The target is a Rieske domain-containing protein from Bacteroidota.

Target sequence: MKKLSLLLVLLLLLGCNKSDDNNNCNFLLNVGVNLTVNINLPQFSQLQFANNPVRVEGQGNEGLILIRGIGDNILAWDGADPNHSPGPCSALQLNGIDAECGCDDGNIYNLVTGQLVSQTNQPCTLKPYRVESLGNNTFLVTN

The site is made mostly of loops. On the target, F27, L29 and V31 offer hydrophobic side chains, a glycine-rich stretch runs between the acidic E57 and E62, and P86, G87, P88 and C89 form a largely nonpolar patch.

The starting design was a 63-residue minibinder with three helices: DELDKKAVKKLTNVELQAKYLNRLEVLEEARKSGADPEIIKAIEEYVKMYKEEFEERERNGNQ

Backbone model:
């Protein structure tokens, strides 16, 4: 019993190995984000369906991009290209489930994974925000 | 710079206002947090681009 319990505790410690290490990705600022999203409202209603992203202006570095991904989860990304300084052209433009930088650098990201999918050899992935379900088709997006 | 100006001119008046106000908030937070001076300068230049577009639209709408 004691040896089995010690092994279980050790396994739990090993399970906490996720890394948020983006040390080479310091272009975007940690600005405050606090957005309540009700997907029954017209602005957000596309989030009732998977793979239909919605852009929200007024928060983050260049707004936010919201998408319902795999498993019915809502994901939130900063709307700025993470691989260079924010600016008007660096606001990501939606193209289906991809987001493209408008600065002619060729950077394209998958909105379901946050990963670079262009062949531009850039180190940074999309900047995520936390999304919590509040029930009743309402979600809280924070950092 | 040319792409930045093109991007700004494509905005509707509502979008332009939202982006301008957001850039002002980002600028204030960057100054308070002691962000890299080069980043602050870049944000200031983008604020200026939005402000100049506002002013141009005001002149065209009043003439």
């Amino acid at each position: 019993m004691k040896k089995l319990s010690l092994l279980l505790v050790l396994l739990l410690l090993l399970g906490c190995n996720k890394s948020d290490d983006n040390n080479n990705c310091n272009f975007l600022l940690n600005v405050g984000v606090n957005l309540t999203v009700n997907i029954n409202l017209p602005q957000f209603s596309q989030l009732q369906f998977a793979n239909n992203p919605v852009r929200v202006e007024g928060q983050g570095n260049e707004g936010l991009i919201l998408i319902r991904g795999i498993g019915d989860n809502i994901l939130a990304w900063d709307g700025a290209d993470p691989n260079h300084s924010p600016g008007p052209c660096s606001a990501l433009q939606l193209n289906g489930i991809d987001a493209e930088c408008g600065c002619d650098d060729g950077n394209i990201y998958n909105l379901v994974t946050g990963q670079l999918v262009s062949q531009t050899n850039q180190p940074c992935t999309l900047k995520p925000y936390r999304v919590e379900s509040l029930g009743n088709n309402t979600f809280l997006v924070t950092n | 710079d040319e792409l930045d100006k093109k991007a700004v001119k494509k905005l509707t008046n509502v979008e332009l206002q939202a982006k301008y106000l957001n850039r002002l908030e980002v600028l204030e937070e960057a100054r308070k947090s002691g962000a890299d001076p080069e980043i602050i300068k870049a944000i200031e230049e983008y604020v200026k681009m939005y402000k100049e577009e506002f002013e141009e639209r005001e002149r065209n709408g009043n003439q």

All structures and effects described here were computed rather than measured, and real binding may differ. Each variant was made from the best design so far, called the reference, and compared with it. The first reference was the starting design, which could not be placed on the target with confidence.

## Variant 1: D4Y

D4Y, in the binder's first helix, was predicted to bind worse. It exchanged a small acid for a bulky aromatic ring, but neither design had a reliable pose, so contacts could not explain the result.

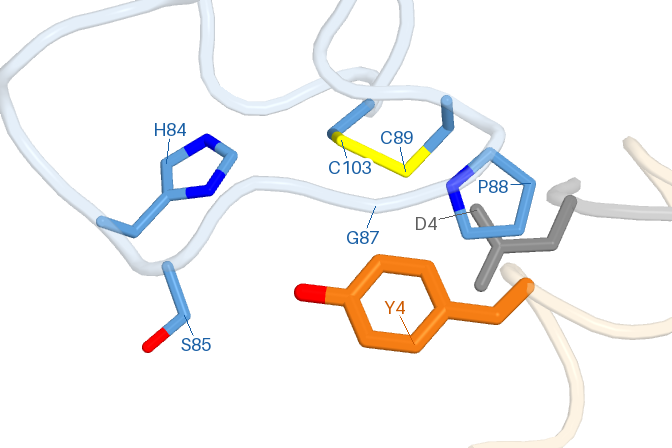
D4Y near target G87, P88 and C89, with the old side chain gray, the new one orange and target residues blue. The close-ups each come from a single predicted structure, whose polar contacts are dashed; the text goes by what most predictions agree on, which may be fewer bonds.

## Variant 2: A7G and V26N

The calculation disfavored A7G in the first helix combined with V26N in the second. The binder's placement remained uncertain. Both mutations removed nonpolar surface, and glycine tends to destabilize helices, either of which may have mattered.

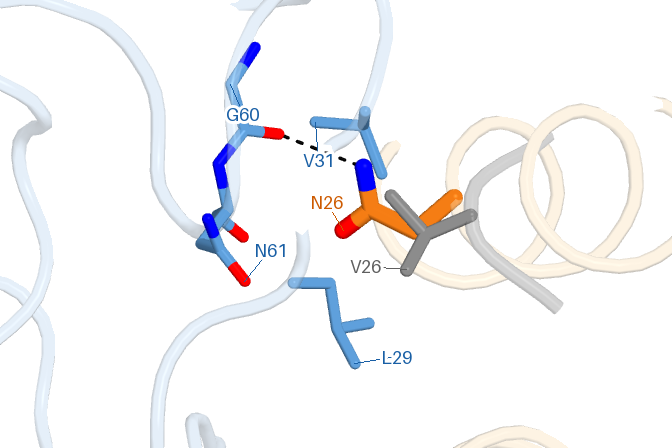
V26N beside target L29, V31, G60 and N61.

## Variant 3: E25V and E29Y

With E25V and E29Y in the second helix, the design was predicted to bind better and became the reference. It now had a defined pose, in which binder Y29 lay against target L29, N30 and V31 and hydrogen-bonded to the N30 backbone. Binder V25 made no consistent contact.

Tyrosine plausibly suited this mix of hydrophobic side chains and accessible backbone. However, the pair also removed two negative charges from a binder facing an acidic loop, so neither mutation could take sole credit.

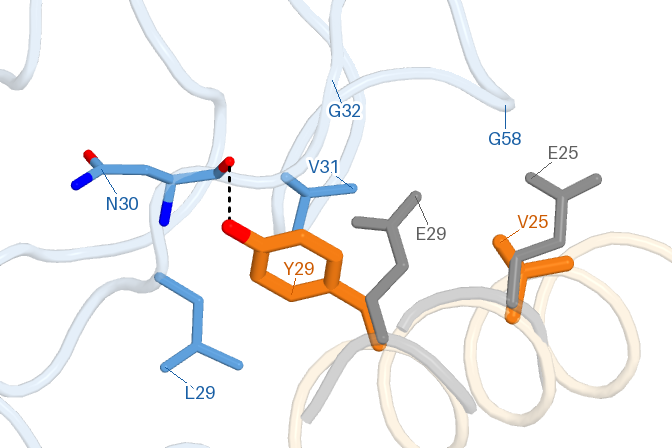
E29Y and E25V with target L29, N30, V31 and G58.

## Variant 4: N22F and Y46Q

N22F and Y46Q together were predicted to bind more weakly. In the reference, binder N22 rested against target G58, while Y46, on the binder's third helix, covered target P86, G87 and P88 and hydrogen-bonded to E62. The variant had no dependable pose. Phenylalanine may have crowded the loop, or glutamine may have lacked the flat face that suits proline rings.

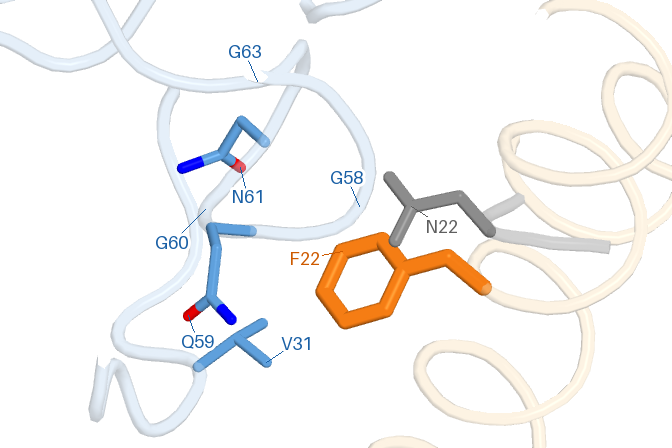
N22F next to target G58, Q59, G60 and N61.

## Variant 5: D4E

Weaker binding was predicted for D4E. Binder D4 had nestled against target P88 and C89, with a hydrogen bond to the C89 backbone, and the mutation left the pose uncertain. Glutamate keeps the charge but is one carbon longer, which suggested that reach mattered here.

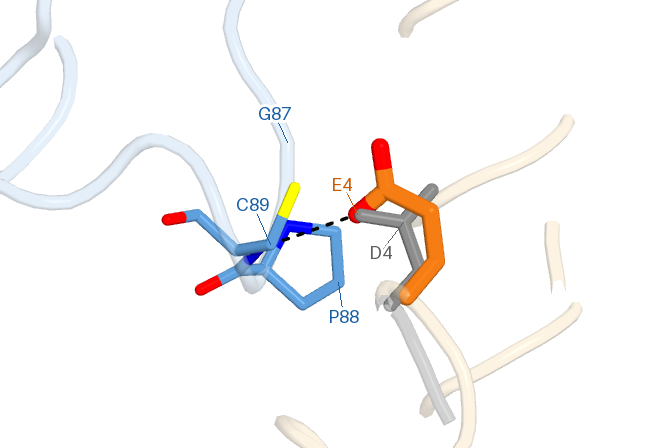
D4E beside target G87, P88 and C89.

## Variant 6: Y46F

Y46F, which removed only a hydroxyl group, was predicted to bind worse. The ring still covered target P86, G87 and P88, but the hydrogen bond to target E62 disappeared. Binder D4, I39 and I43 also lost their packing against target C89, F27 and P86, respectively. The hydroxyl may therefore have helped seat the wider interface.

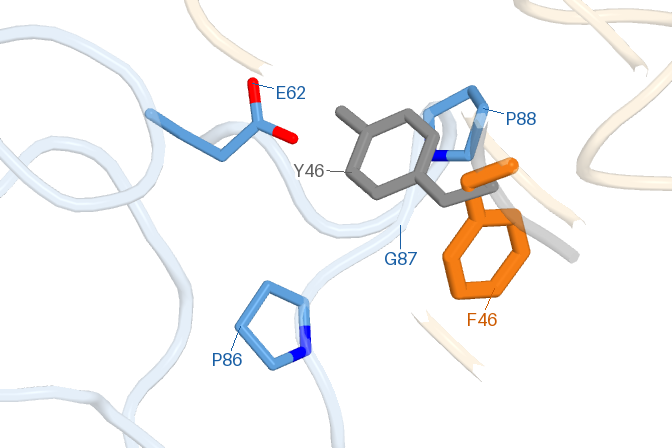
Y46F with target E62, P86, G87 and P88.

## Variant 7: M49H

The calculation strongly disfavored M49H in the third helix. Methionine had leaned on target P88, and with histidine the binder had no clear placement. A flexible, nonpolar chain probably fitted the proline better than a shorter, polar ring could.

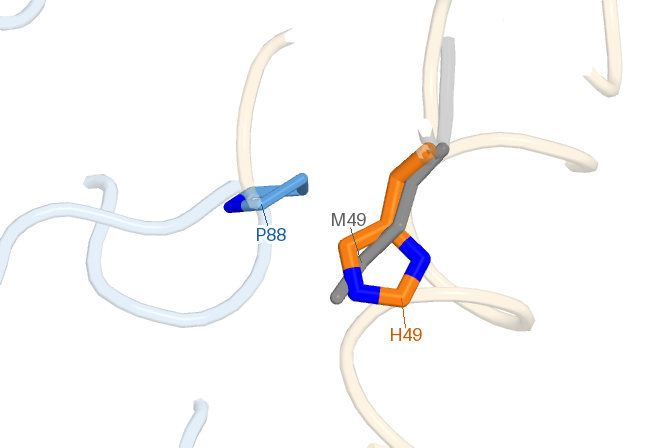
M49H next to target P88.

## Variant 8: Y29G and Y46F

Combining Y29G with Y46F gave weaker predicted binding. Glycine gave up the contacts with target L29, N30 and V31, while phenylalanine kept the proline contacts without the bond to target E62. Binder R23 also lost its salt bridge to that glutamate, though it gained a hydrogen bond to the backbone of target G60. Since Y46F was disfavored alone, the cost of Y29G remained unclear.

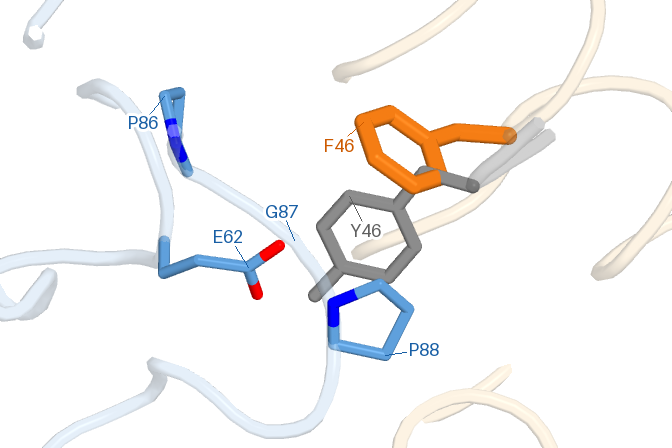
The Y46F mutation of this pair, with target E62, P86, G87 and P88.

## Variant 9: L3K

L3K, near the start of the first helix, was predicted to bind more weakly. Leucine had sat against target C89, C103 and D104, whereas the lysine variant could not be placed reliably. Despite the nearby acid, a nonpolar side chain seemed the better partner for the two cysteines.

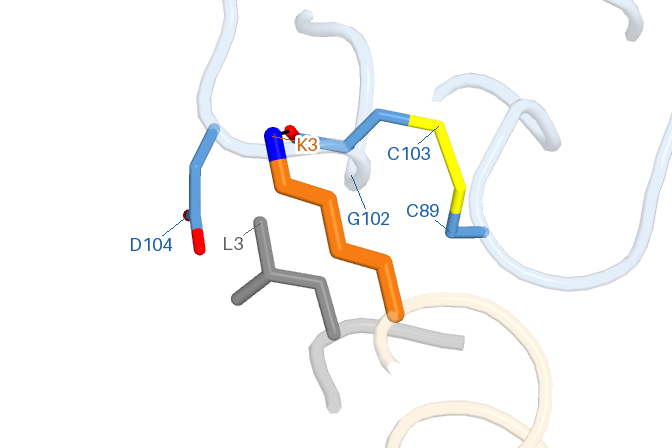
L3K among target C89, G102, C103 and D104.

## Variant 10: R23P

R23P was disfavored by the calculation. Binder R23 had formed a salt bridge with target E62 and a hydrogen bond to the backbone of target N61. Proline's side chain can do neither and may also have distorted the second helix, consistent with the loss of a defined pose.

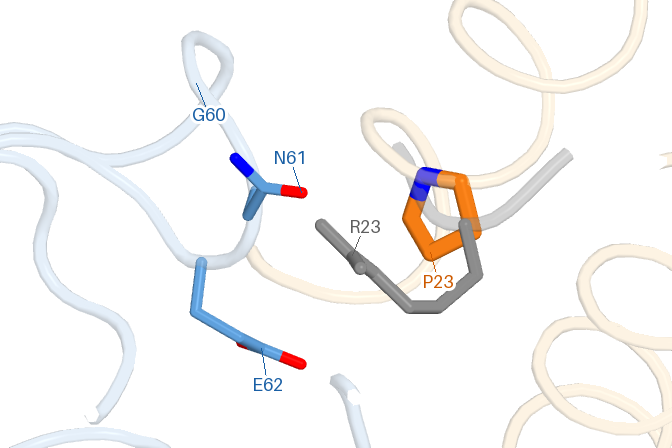
R23P beside target G60, N61 and E62.

## Variant 11: L3N and Y46R

The design carrying L3N and Y46R was predicted to bind far worse. No trustworthy pose remained once the leucine against target C89 and C103 and the ring over target P86 to P88 were replaced. Arginine could in principle pair with target E62, but losing two nonpolar contact surfaces probably outweighed any such attraction.

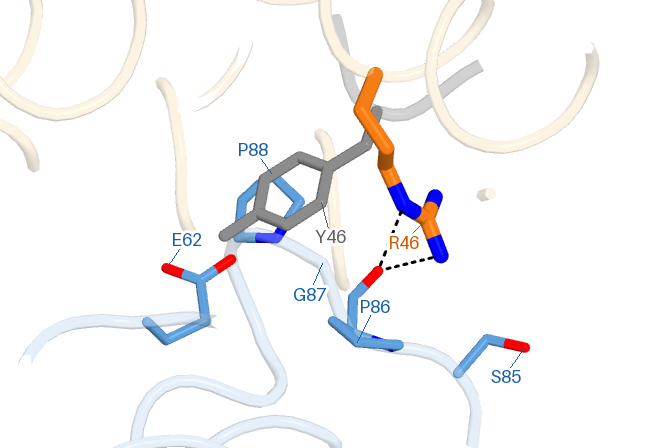
Y46R with target E62, S85, P86 and P88.

## Variant 12: N22S and A35T

N22S with A35T lowered the predicted affinity. Binder N22 had contacted target G58, while A35, in a loop between the binder's helices, only grazed target L29. The new pose was uncertain. Serine may have been too short, though an effect of threonine on the binder's loop was also possible.

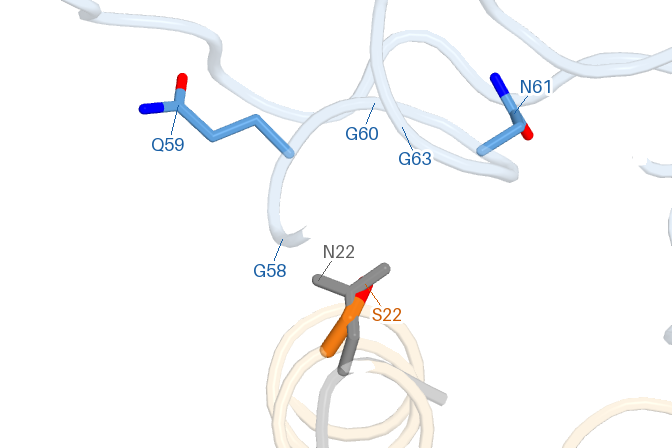
N22S near target G58, Q59, G60 and N61.

## Variant 13: K19D

K19D, a charge reversal in the second helix, was predicted to bind worse. Lysine had made salt bridges with target E57 and E62, despite lying near the positive target R55. Aspartate was probably repelled by the two acids, and the variant found no convincing placement.

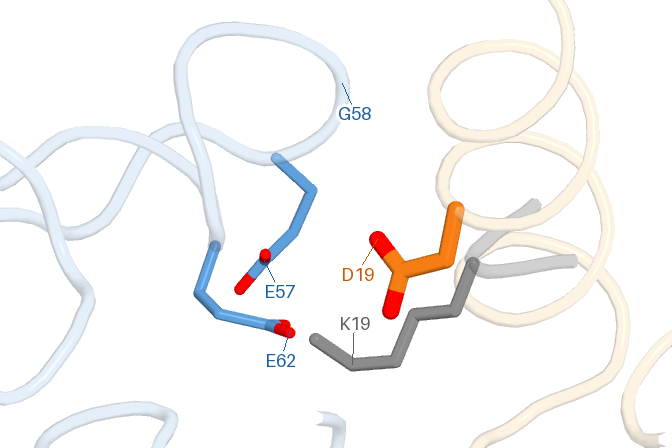
K19D with target E57, G58 and E62.

## Variant 14: N22V and A35V

Much weaker binding was predicted for N22V with A35V. These changed the binder residues next to target G58 and L29, and again no clear pose emerged. Branched, nonpolar valine may have fitted poorly against the glycine-rich target loop, but the two mutations' effects could not be separated.

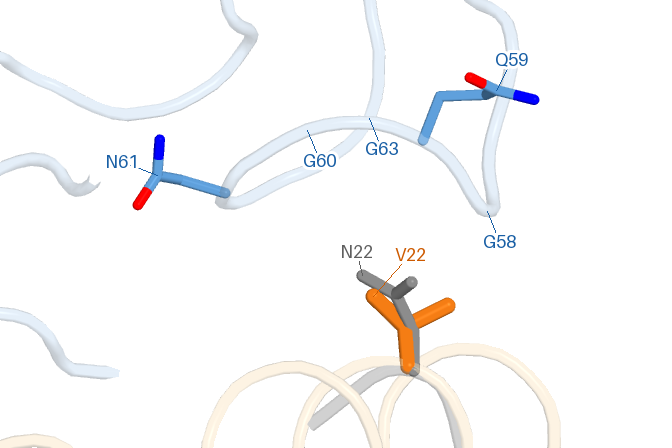
N22V laid onto the earlier design's pose, near target G58, Q59, G60 and N61.

## Variant 15: R23K and F54I

R23K together with F54I was predicted to bind far more tightly, and both were carried forward. Binder K23 kept the salt bridge to target E62 and the bond to the N61 backbone, and added a hydrogen bond to the backbone of target P86. Binder N22 gained packing and a backbone hydrogen bond with target Q59, while binder Y46 switched its hydrogen bond from target E62 to S85.

The slimmer lysine may have fitted better between the two target loops. Binder position 54 had no lasting target contact before or after, but could have contributed through the packing of the helices.

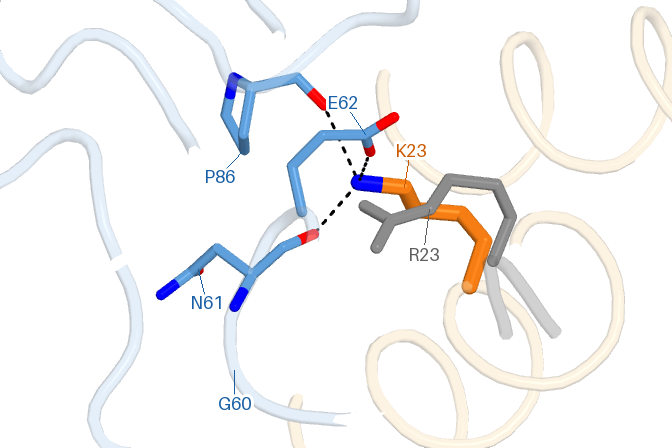
R23K with target G60, N61, E62 and P86.

## Variant 16: K19R

The calculation strongly favored K19R, which joined the reference. Lysine had paired with both target E57 and E62. Arginine paired only with E57 but also packed against it, and remained near target R55. Elsewhere, binder I39 gained contacts with target F27 and P86, and binder A42 with P86, while the recently gained bonds to the target Q59 and P86 backbones were lost.

Because the charge was unchanged, the benefit probably came from arginine's longer reach and flat tip, along with closer seating of the third helix.

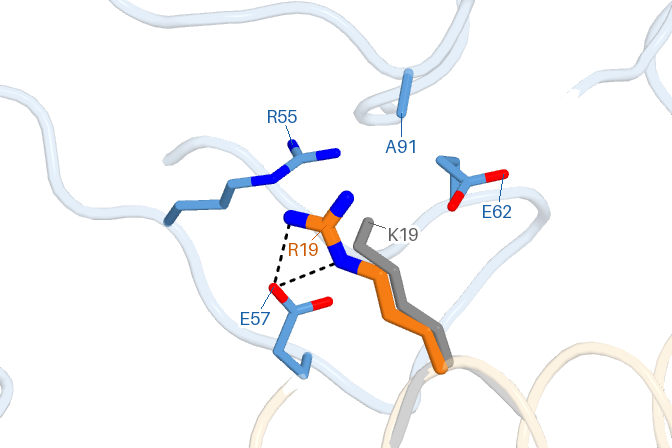
K19R among target R55, E57, E62 and A91.

## Variant 17: Y29E and I39L

Y29E with I39L was predicted to bind about as well as the reference, and was not kept. Binder E29 touched only target V31, losing the tyrosine's contacts with L29 and N30, although binder A30 now met target L29. Binder L39 covered target F27 and P86 as isoleucine had. The tyrosine thus seemed dispensable in this setting, unless the leucine had compensated for its loss.

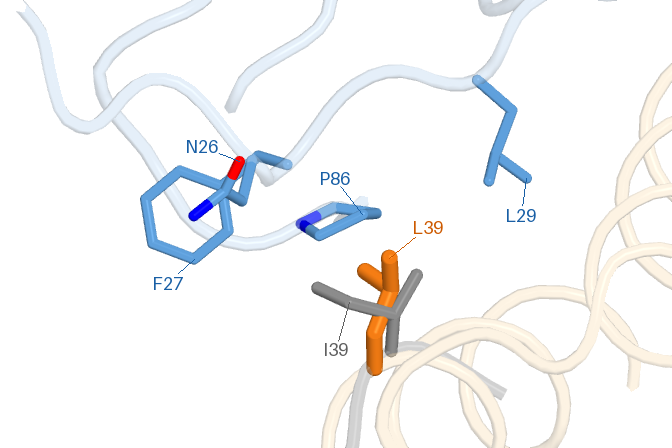
I39L beside target N26, F27, L29 and P86.

## Variant 18: R19K and A30F

With R19K and A30F, the design was predicted to bind far worse. Lysine regained the salt bridge to target E62 but gave up the packing on E57, and binder K23 lost its own bridge to E62. Binder F30 pressed against target L29, which alanine had only brushed, while binder Y29 lost that contact. Undoing K19R likely explained much of the drop, and the bulky ring may have added to it.

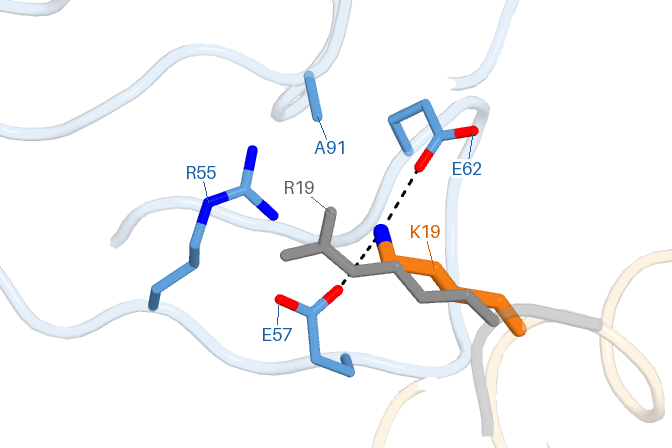
R19K with target R55, E57, E62 and A91.

## Variant 19: R19N and M49L

R19N plus M49L was strongly disfavored by the calculation. The short, neutral binder N19 scarcely reached target E57 and E62, and binder L49 only skimmed target P88, where methionine had packed. Binder I39 also lost target F27 and P86. Both replacements appeared to lack reach, though their shares of the loss were unknown.

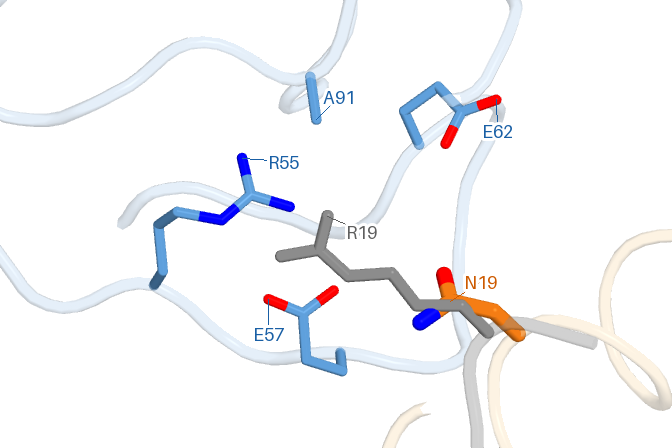
R19N near target R55, E57, E62 and A91.

## The final design

The best design was variant 16, carrying K19R, R23K, E25V, E29Y and F54I. It had a confidently modelled interface and was predicted to bind far better than the start.

Final sequence: DELDKKAVKKLTNVELQARYLNKLVVLEYARKSGADPEIIKAIEEYVKMYKEEIEERERNGNQ

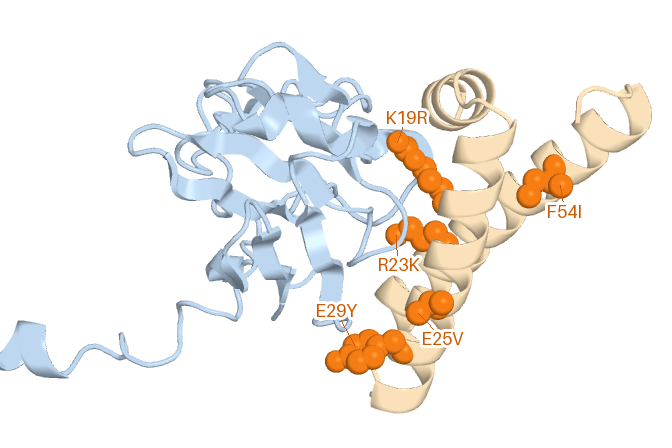
The final complex, with the target pale blue, the binder pale orange and side chains that differ from the start as orange spheres.

## What this target wants

At the target's acidic loop, the predictions favored positive side chains of particular shapes: arginine at binder position 19 against target E57, and lysine at 23, tested only alongside F54I, against target E62 and the N61 backbone. Binder N22 touched target G58 and bonded to the G60 backbone in the final model. Every replacement for it was disfavored, though each came with a second mutation.

Around the target's prolines and cysteines, the predictions favored nonpolar packing held by hydrogen bonds. Binder Y46 supplied both a ring and a hydroxyl, M49 reached target P88, L3 covered target C89 and C103, and the short D4 bonded to the C89 backbone. Binder A7, V8, I39, A42, I43 and Y50 completed this surface. Binder V26 and Y29 met the patch around target V31, where Y29E was tolerated in company with I39L.

The calculations argued against an acid at binder position 19, proline at 23, larger residues at 4, polar replacements at 3 or 49, and removing either the ring or the hydroxyl at 46.